# Redesigning a minibinder against a thioredoxin-related protein

The target was the thioredoxin-related protein of *Cruoricaptor ignavus*.

Target sequence: MQRSTFFIIQLIFFSVFTFKAQELNPVPQKVFADKAQAHQSKKTIILYFYTDWCSVCRIQKNVLKQSPELVEKLKEKAEFITMNAEAHKEAVTVMGKTYEYIPNGSSGLHELAYEFSAEQQVYPLWVFIDPSTGKWSRYEGLLKTEDLEYILKANP

Starting binder: MTLEEQIELAREDGVRVRETIDGGRPTVYLDKDSDQFSRAKHALLPIAFERGATLVAADFDEQ

Here is the predicted structure of the unmutated complex.
């Protein structure tokens, strides 16, 4: 058991680094290690996927960077995961299922992004999962601050 | 308010909307070039989440 003083120092350290060098939310190896934990959780999983070639994703990143209070709220109220869909190569376990990077010729796509994409890969991609039921929805496009705030109020 | 009712309100507001099913999931395309796109998006997002739907900012027509 530890006090929050150490975590406050770590948060300040992240704030000093450039926005480019720090992802808004590093991709964890696991989000709810099994289905039983996920089923009992009330914490929405929010997945945000982007790519390096996506120009609208750069706008999305700026929206989030300019709204640090919103980002803190997303991290507090949800399991908020941000992922470069084509560059993140480490496996990720979500609700008991492990997703891996899938090579495709000279490029590739992370299986987590593939799982929640429609037949065409459109970015920015937002996925909202209720881990207690497994129900999920997605939004393809830019979300402004007020959109995300409404989502949080409406039961993310 | 149901998803279908909110879609009709968006259409009455002048937003072009296309509805389909993709992978067994209700899917709602909103024309992002509509003047009232942001208001329609704002109203539909929480309902789409509740229903497990897909909502898409789409480009229906180029000028």
């Amino acid at each position: 058991m530890q006090r929050s003083t150490f975590f406050i120092i770590q948060l300040i350290f992240f704030s000093v680094f450039t926005f480019k060098a720090q992802e808004l939310n590093p991709v964890p190896q696991k989000v709810f290690a099994d289905k039983a934990q996920a089923h009992q959780s009330k914490k929405t999983i929010i997945l945000y996927f982007y790519t390096d070639w996506c120009s609208v994703c750069r706008i999305q990143k700026n929206v989030l960077k300019q709204s640090p209070e919103l980002v803190e709220k997303l991290k507090e109220k949800a399991e908020f995961i941000t992922m470069n869909a084509e560059a993140h190569k480490e496996a990720v376990t979500v609700m008991g299922k492990t997703y891996e990077y899938i090579p495709n010729g000279s490029s590739g796509l992370h299986e987590l992004a593939y799982e929640f994409s429609a037949e065409q890969q459109v970015y920015p991609l937002w996925v909202f999962i209720d881990p207690s039921t497994g129900k999920w929805s997605r939004y393809e496009g830019l979300l402004k601050t007020e959109d995300l705030e409404y989502i949080l109020k409406a039961n993310p | 308010m149901t998803l279908e009712e909110q879609i009709e309100l968006a259409r009455e507001d002048g937003v072009r909307v296309r509805e389909t099913i993709d992978g067994g999931r209700p899917t709602v395309y909103l024309d992002k070039d509509s003047d009232q796109f942001s208001r329609a998006k704002h109203a539909l997002l929480p309902i789409a989440f509740e229903r497990g739907a897909t909502l898409v900012a789409a480009d229906f027509d180029e000028q």

Every structure and every verdict on binding came from computation, not measurement.

## 1. Lysine in place of Phe37

Phe37, in the binder's second helix, only grazed the target's Tyr139. The lysine variant was predicted to bind less avidly than the starting design, which remained the current lead. Lys37 found no stable partner, so even that marginal aromatic contact may have been useful.

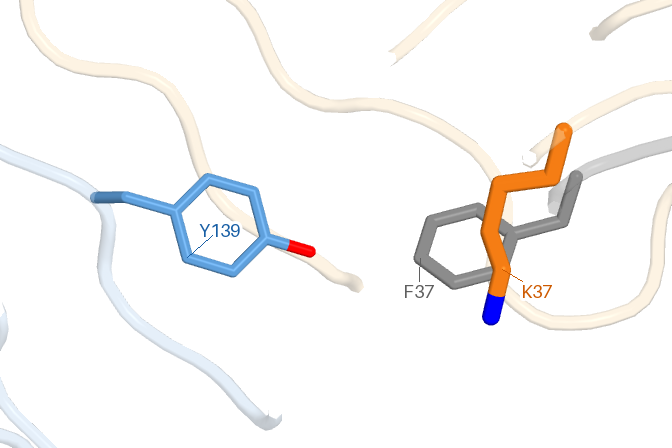
Lysine (orange) in place of the binder's Phe37 (gray), with the target's Tyr139 in blue. Throughout, dashed lines are the polar contacts of just the one model drawn; the description keeps to bonds found in a majority of the models.

## 2. Glutamate in place of Lys41

A turn along the helix, the binder's Lys41 lay against the target's Tyr139 and formed a salt bridge with its Asp147. According to the structural model, glutamate decreased binding. Glu41 still touched Tyr139 and even hydrogen-bonded to it, but that apparently could not make up for turning attraction to Asp147 into repulsion.

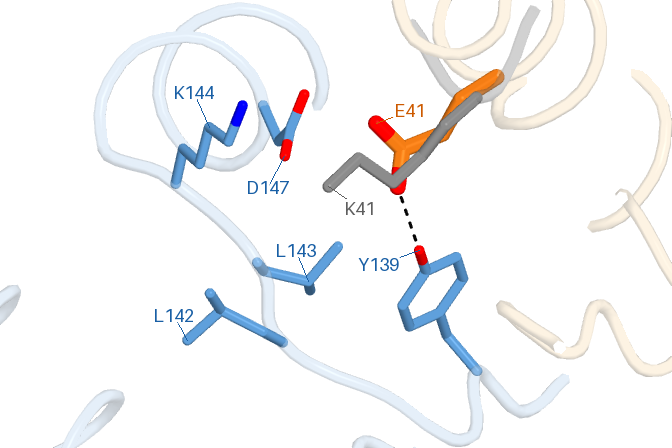
Glutamate in place of Lys41, with the target's Tyr139, Lys144 and Asp147.

## 3. Tryptophan in place of Lys41

This design put a large aromatic ring where the lysine met the target's Tyr139 and Asp147. In comparison to the current lead, it showed a large loss of predicted affinity. The binder could not be placed reliably, leaving no contacts to interpret; the missing positive charge and the added bulk were both plausible causes.

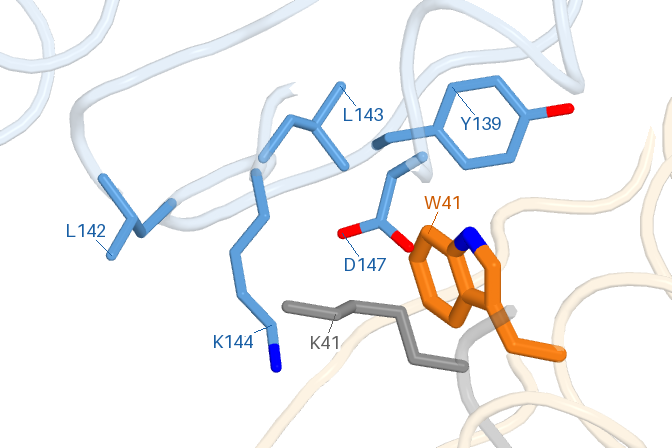
Tryptophan in place of Lys41, with the target's Tyr139, Leu142, Leu143 and Asp147.

## 4. Serine in place of Ala57

Ala57, in the binder's third strand, was hydrogen-bonded backbone to backbone with the target's Glu140. The serine variant was expected to bind more weakly than the current lead. The backbone bond survived, so the contacts did not explain the loss.

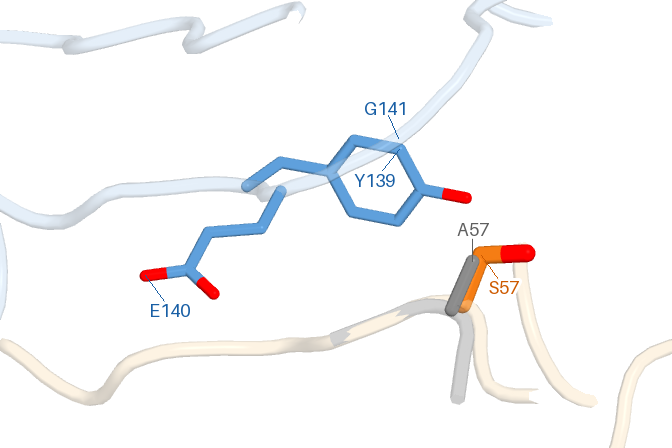
Serine in place of Ala57, with the target's Tyr139, Glu140 and Gly141.

## 5. Proline in place of Arg51

Arg51, at the end of the binder's second helix, had no lasting contact with the target. With proline there, the modelled interaction suffered. Pro51 rested against the target's Lys135, while the binder's Phe49 exchanged the target's Asn155 for Ile151. Proline lacks a backbone amide hydrogen and may have distorted the end of the helix, shifting its packing.

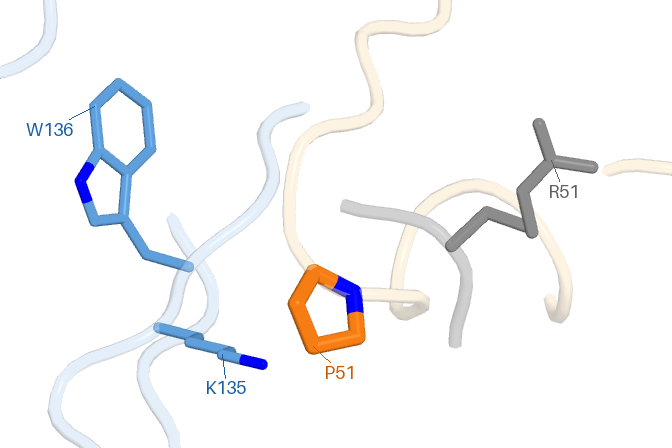
Proline in place of Arg51, with the old binder superposed on the new pose beside the target's Lys135 and Trp136.

## 6. Aspartate in place of Arg25

Arg25, in the binder's second strand, lay against the target's Trp136 and hydrogen-bonded to its backbone, although close to the like charge of the target's Arg138. In the prediction, the aspartate design fell far short of the current lead.

Asp25 held no stable contact. The binder's Ala53 also lost its backbone bond to Arg138, and the binder's Asp22 no longer sat near the target's Glu119. Arginine's reach and hydrogen bonding probably mattered more than any repulsion it brought.

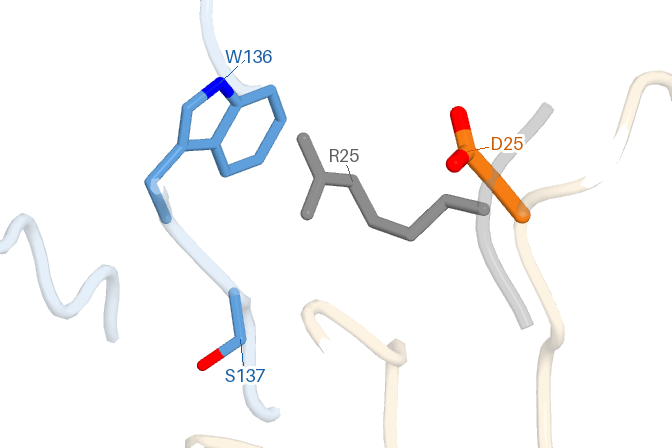
Aspartate in place of Arg25, with the target's Trp136 and Ser137.

## 7. Tyrosine in place of Phe49

Phe49, in the binder's second helix, nestled against the target's Phe128 and Asn155. The tyrosine variant was predicted to bind more avidly, and it became the current lead. Tyr49 kept the Phe128 contact, left Asn155 and hydrogen-bonded to the target's Thr44. The likely advantage was a hydroxyl that could reach polar neighbours while the ring preserved the aromatic packing.

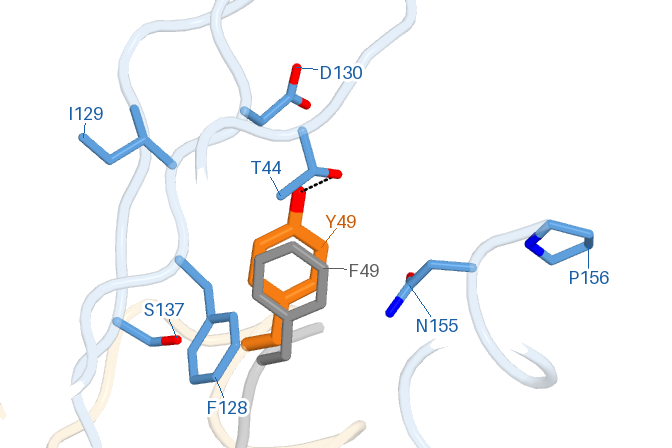
Tyrosine in place of Phe49, with the target's Thr44, Phe128, Asp130 and Asn155.

## 8. Arginine in place of Glu50

Next to the newly adopted Tyr49, the binder's Glu50 hydrogen-bonded through its backbone to the target's Lys135. According to the model, arginine decreased binding relative to the current lead.

The backbone bond remained, but the binder's His42 stopped packing against the target's Asp147, while the binder's Leu45 picked up the target's Leu143 and Asp147. The charge reversal may have changed how the helix was seated, or been unwelcome near Lys135.

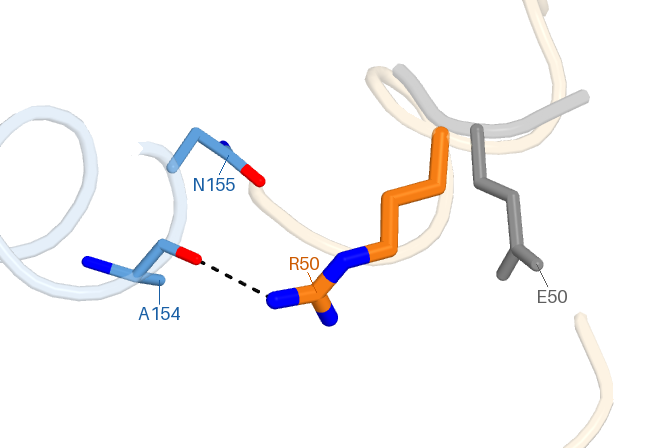
Arginine in place of Glu50, with the target's Ala154 and Asn155.

## 9. Glutamate in place of His42

In the current lead, His42 of the second helix touched the target's Glu146, Asp147 and Tyr150, hydrogen-bonding to Asp147 and, through its backbone, to Tyr150. By comparison, the binder carrying glutamate showed a large loss of predicted affinity.

Glu42 gave up those contacts and brought a negative charge near Asp147, which the binder's Leu45 now touched. As at position 41, this acidic face of the target's helix seemed to reject a carboxylate.

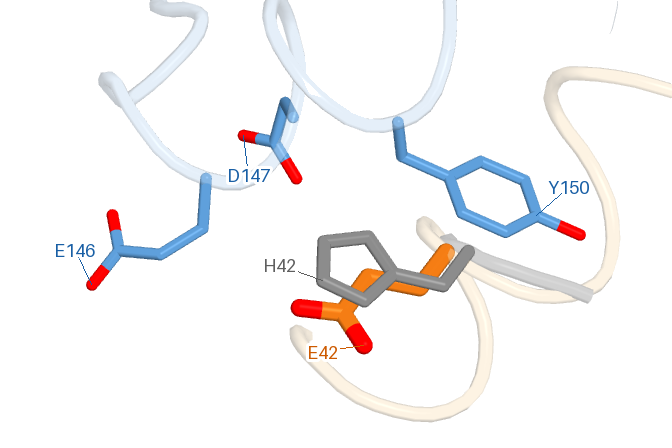
Glutamate in place of His42, with the target's Glu146, Asp147 and Tyr150.

## 10. Methionine in place of Ala57

This replacement lengthened the side chain where the binder's Ala57 paired with the backbone of the target's Glu140. The variant was expected to bind far more weakly than the current lead. Met57 kept the pairing and added contacts with the target's Gly141 and Leu142, so the contacts alone gave no explanation. Taken with the serine result, this suggested that the position suited a small, nonpolar side chain.

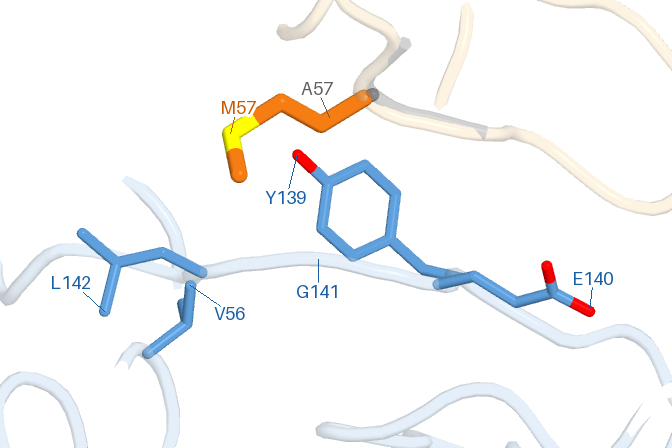
Methionine in place of Ala57, with the target's Val56, Glu140, Gly141 and Leu142.

## 11. Serine in place of Lys41

Here a short, neutral side chain replaced the lysine that spanned the target's Tyr139 and Asp147. The modelled interaction suffered badly relative to the current lead, and no reliable binding arrangement emerged. With glutamate, tryptophan and serine all faring worse, the site probably needed both the length of lysine and its positive tip.

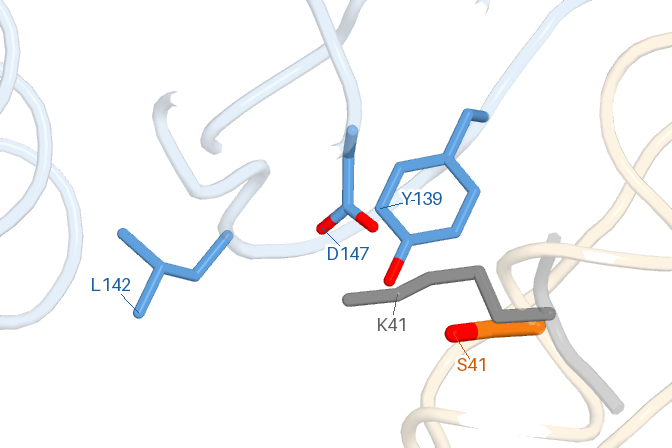
Serine in place of Lys41, with the target's Tyr139, Leu142 and Asp147.

## 12. Tyrosine in place of Arg25

This design exchanged the arginine that touched and hydrogen-bonded to the target's Trp136 for an uncharged ring. It was computed to underperform the current lead by a wide margin.

Tyr25 still lay against Trp136 but made no bond to its backbone. The binder's Tyr49 moved its hydrogen bond from the target's Thr44 to the backbone of Asp130, and the binder's Ala53 again lost its bond to the target's Arg138. Since both Arg25 replacements broke that bond, arginine probably helped hold the neighbouring backbones together.

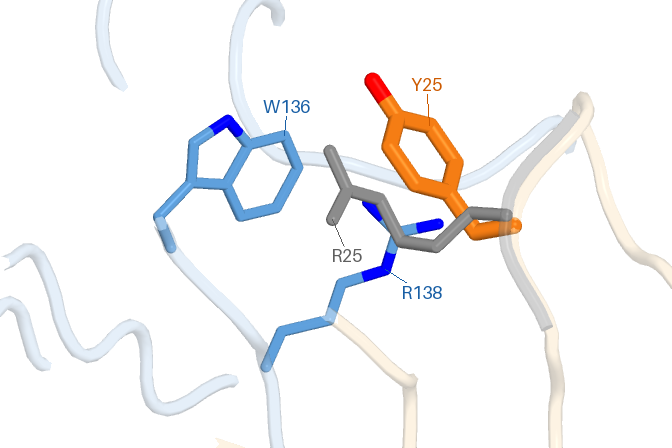
Tyrosine in place of Arg25, with the target's Trp136 and Arg138.

## 13. Alanine in place of Leu55

Leu55, in the binder's third strand, paired with the backbone of the target's Arg138 and Glu140 and leaned on Tyr139 between them. The alanine variant was predicted to bind far less avidly than the current lead, and its placement on the target was uncertain. Alanine could in principle make the same backbone bonds, which suggested that the pairing depended on leucine's hydrophobic packing.

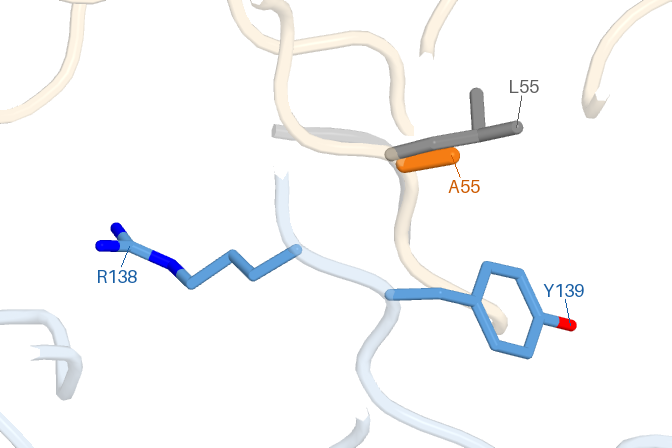
Alanine in place of Leu55, with the target's Arg138 and Tyr139.

## 14. Tyrosine in place of Asp22

Asp22, in the binder's first strand, sat near another negative charge, the target's Glu119. According to the model, tyrosine sharply decreased binding relative to the current lead. Tyr22 removed that charge pairing, touched the target's Ala118 and Glu119, and hydrogen-bonded to the latter's backbone. These seemingly favorable changes left the loss unexplained.

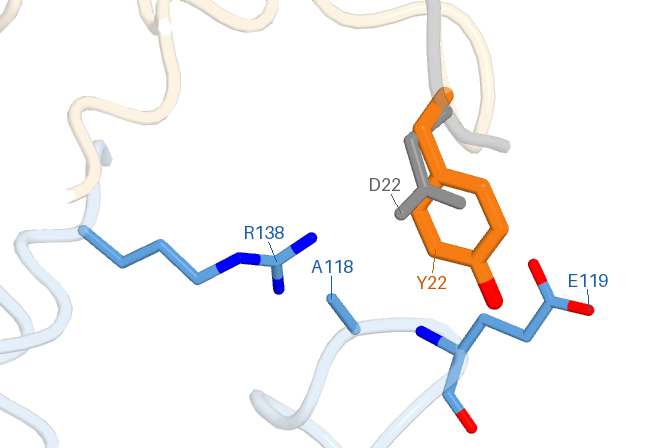
Tyrosine in place of Asp22, with the target's Ala118, Glu119 and Arg138.

## 15. Tryptophan in place of Leu55

This replacement enlarged the strand residue that rested on the target's Tyr139 and paired with its Arg138 and Glu140. Compared with the current lead, the binder carrying tryptophan showed a large loss of computed affinity, and the model gave no trustworthy complex. Together with alanine, this pointed to a need for a hydrophobic side chain of about leucine's size.

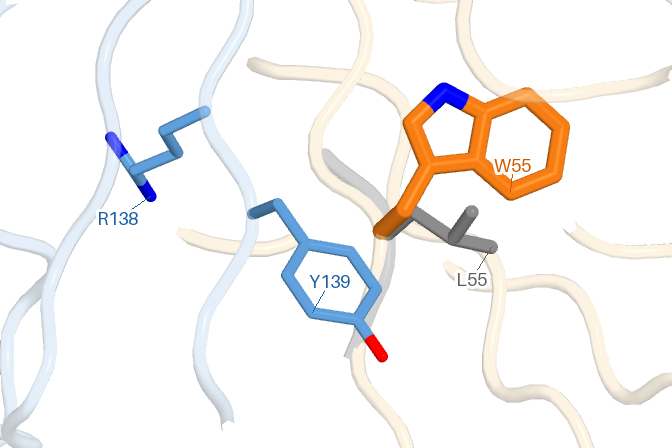
Tryptophan in place of Leu55, with the target's Arg138 and Tyr139.

## 16. Glutamate in place of Gly52

Gly52, in the loop before the binder's third strand, only brushed the target's Lys135, Trp136 and Ser137. The glutamate variant was expected to bind more tightly than the current lead, and the replacement was kept.

Glu52 settled against Lys135 and Trp136 and hydrogen-bonded to the Trp136 backbone. It probably helped by engaging an underused surface, perhaps aided by the lysine's positive charge. The binder's Tyr49 lost its bond to the target's Thr44, so that bond seemed dispensable.

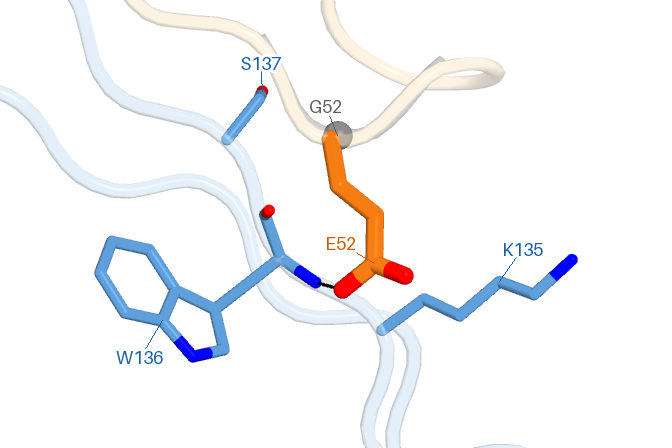
Glutamate in place of Gly52, with the target's Lys135, Trp136 and Ser137.

## What the predictions favored

The best design carried tyrosine in place of Phe49 and glutamate in place of Gly52. Its interface was modelled with confidence, and it was predicted to bind far better than the starting binder.

Final binder: MTLEEQIELAREDGVRVRETIDGGRPTVYLDKDSDQFSRAKHALLPIAYEREATLVAADFDEQ

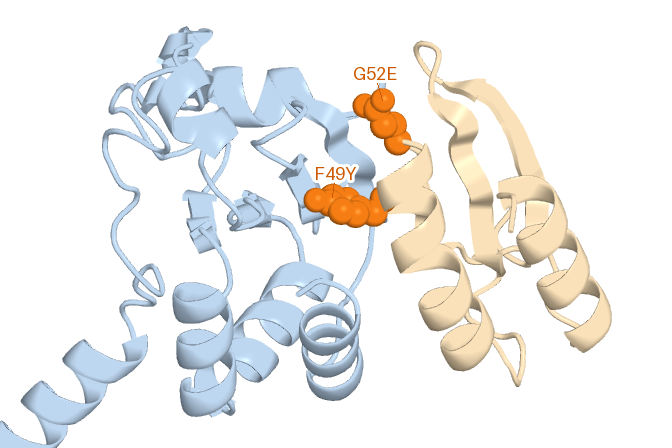
The final complex, with the target pale blue, the binder pale orange, and the binder's Tyr49 and Glu52 side chains as orange spheres.

The predictions favored a binder whose Ala53, Leu55 and Ala57 paired with the target's strand from Arg138 to Glu140. This stretch did best with a medium-sized hydrophobic residue at 55 and a small, nonpolar one at 57. Beside it, the binder's Arg25 and Glu52 supplied long, polar side chains that reached the backbone of the target's Trp136.

On the binder's second helix, the preferred residues were a long, positive Lys41 and a hydrogen-bonding His42 facing the target's Asp147, and an aromatic Tyr49 against the target's Phe128. The binder's Leu45, never varied, provided hydrophobic packing on the target's Tyr139 and Ile151.

The predictions argued against acids at binder positions 41 and 42, proline at 51, and the positive charges tried at 37 and 50. They also favored keeping the binder's Asp22 and Arg25 despite their like-charged neighbours: removing an apparent repulsion or adding contacts was not enough to improve predicted binding.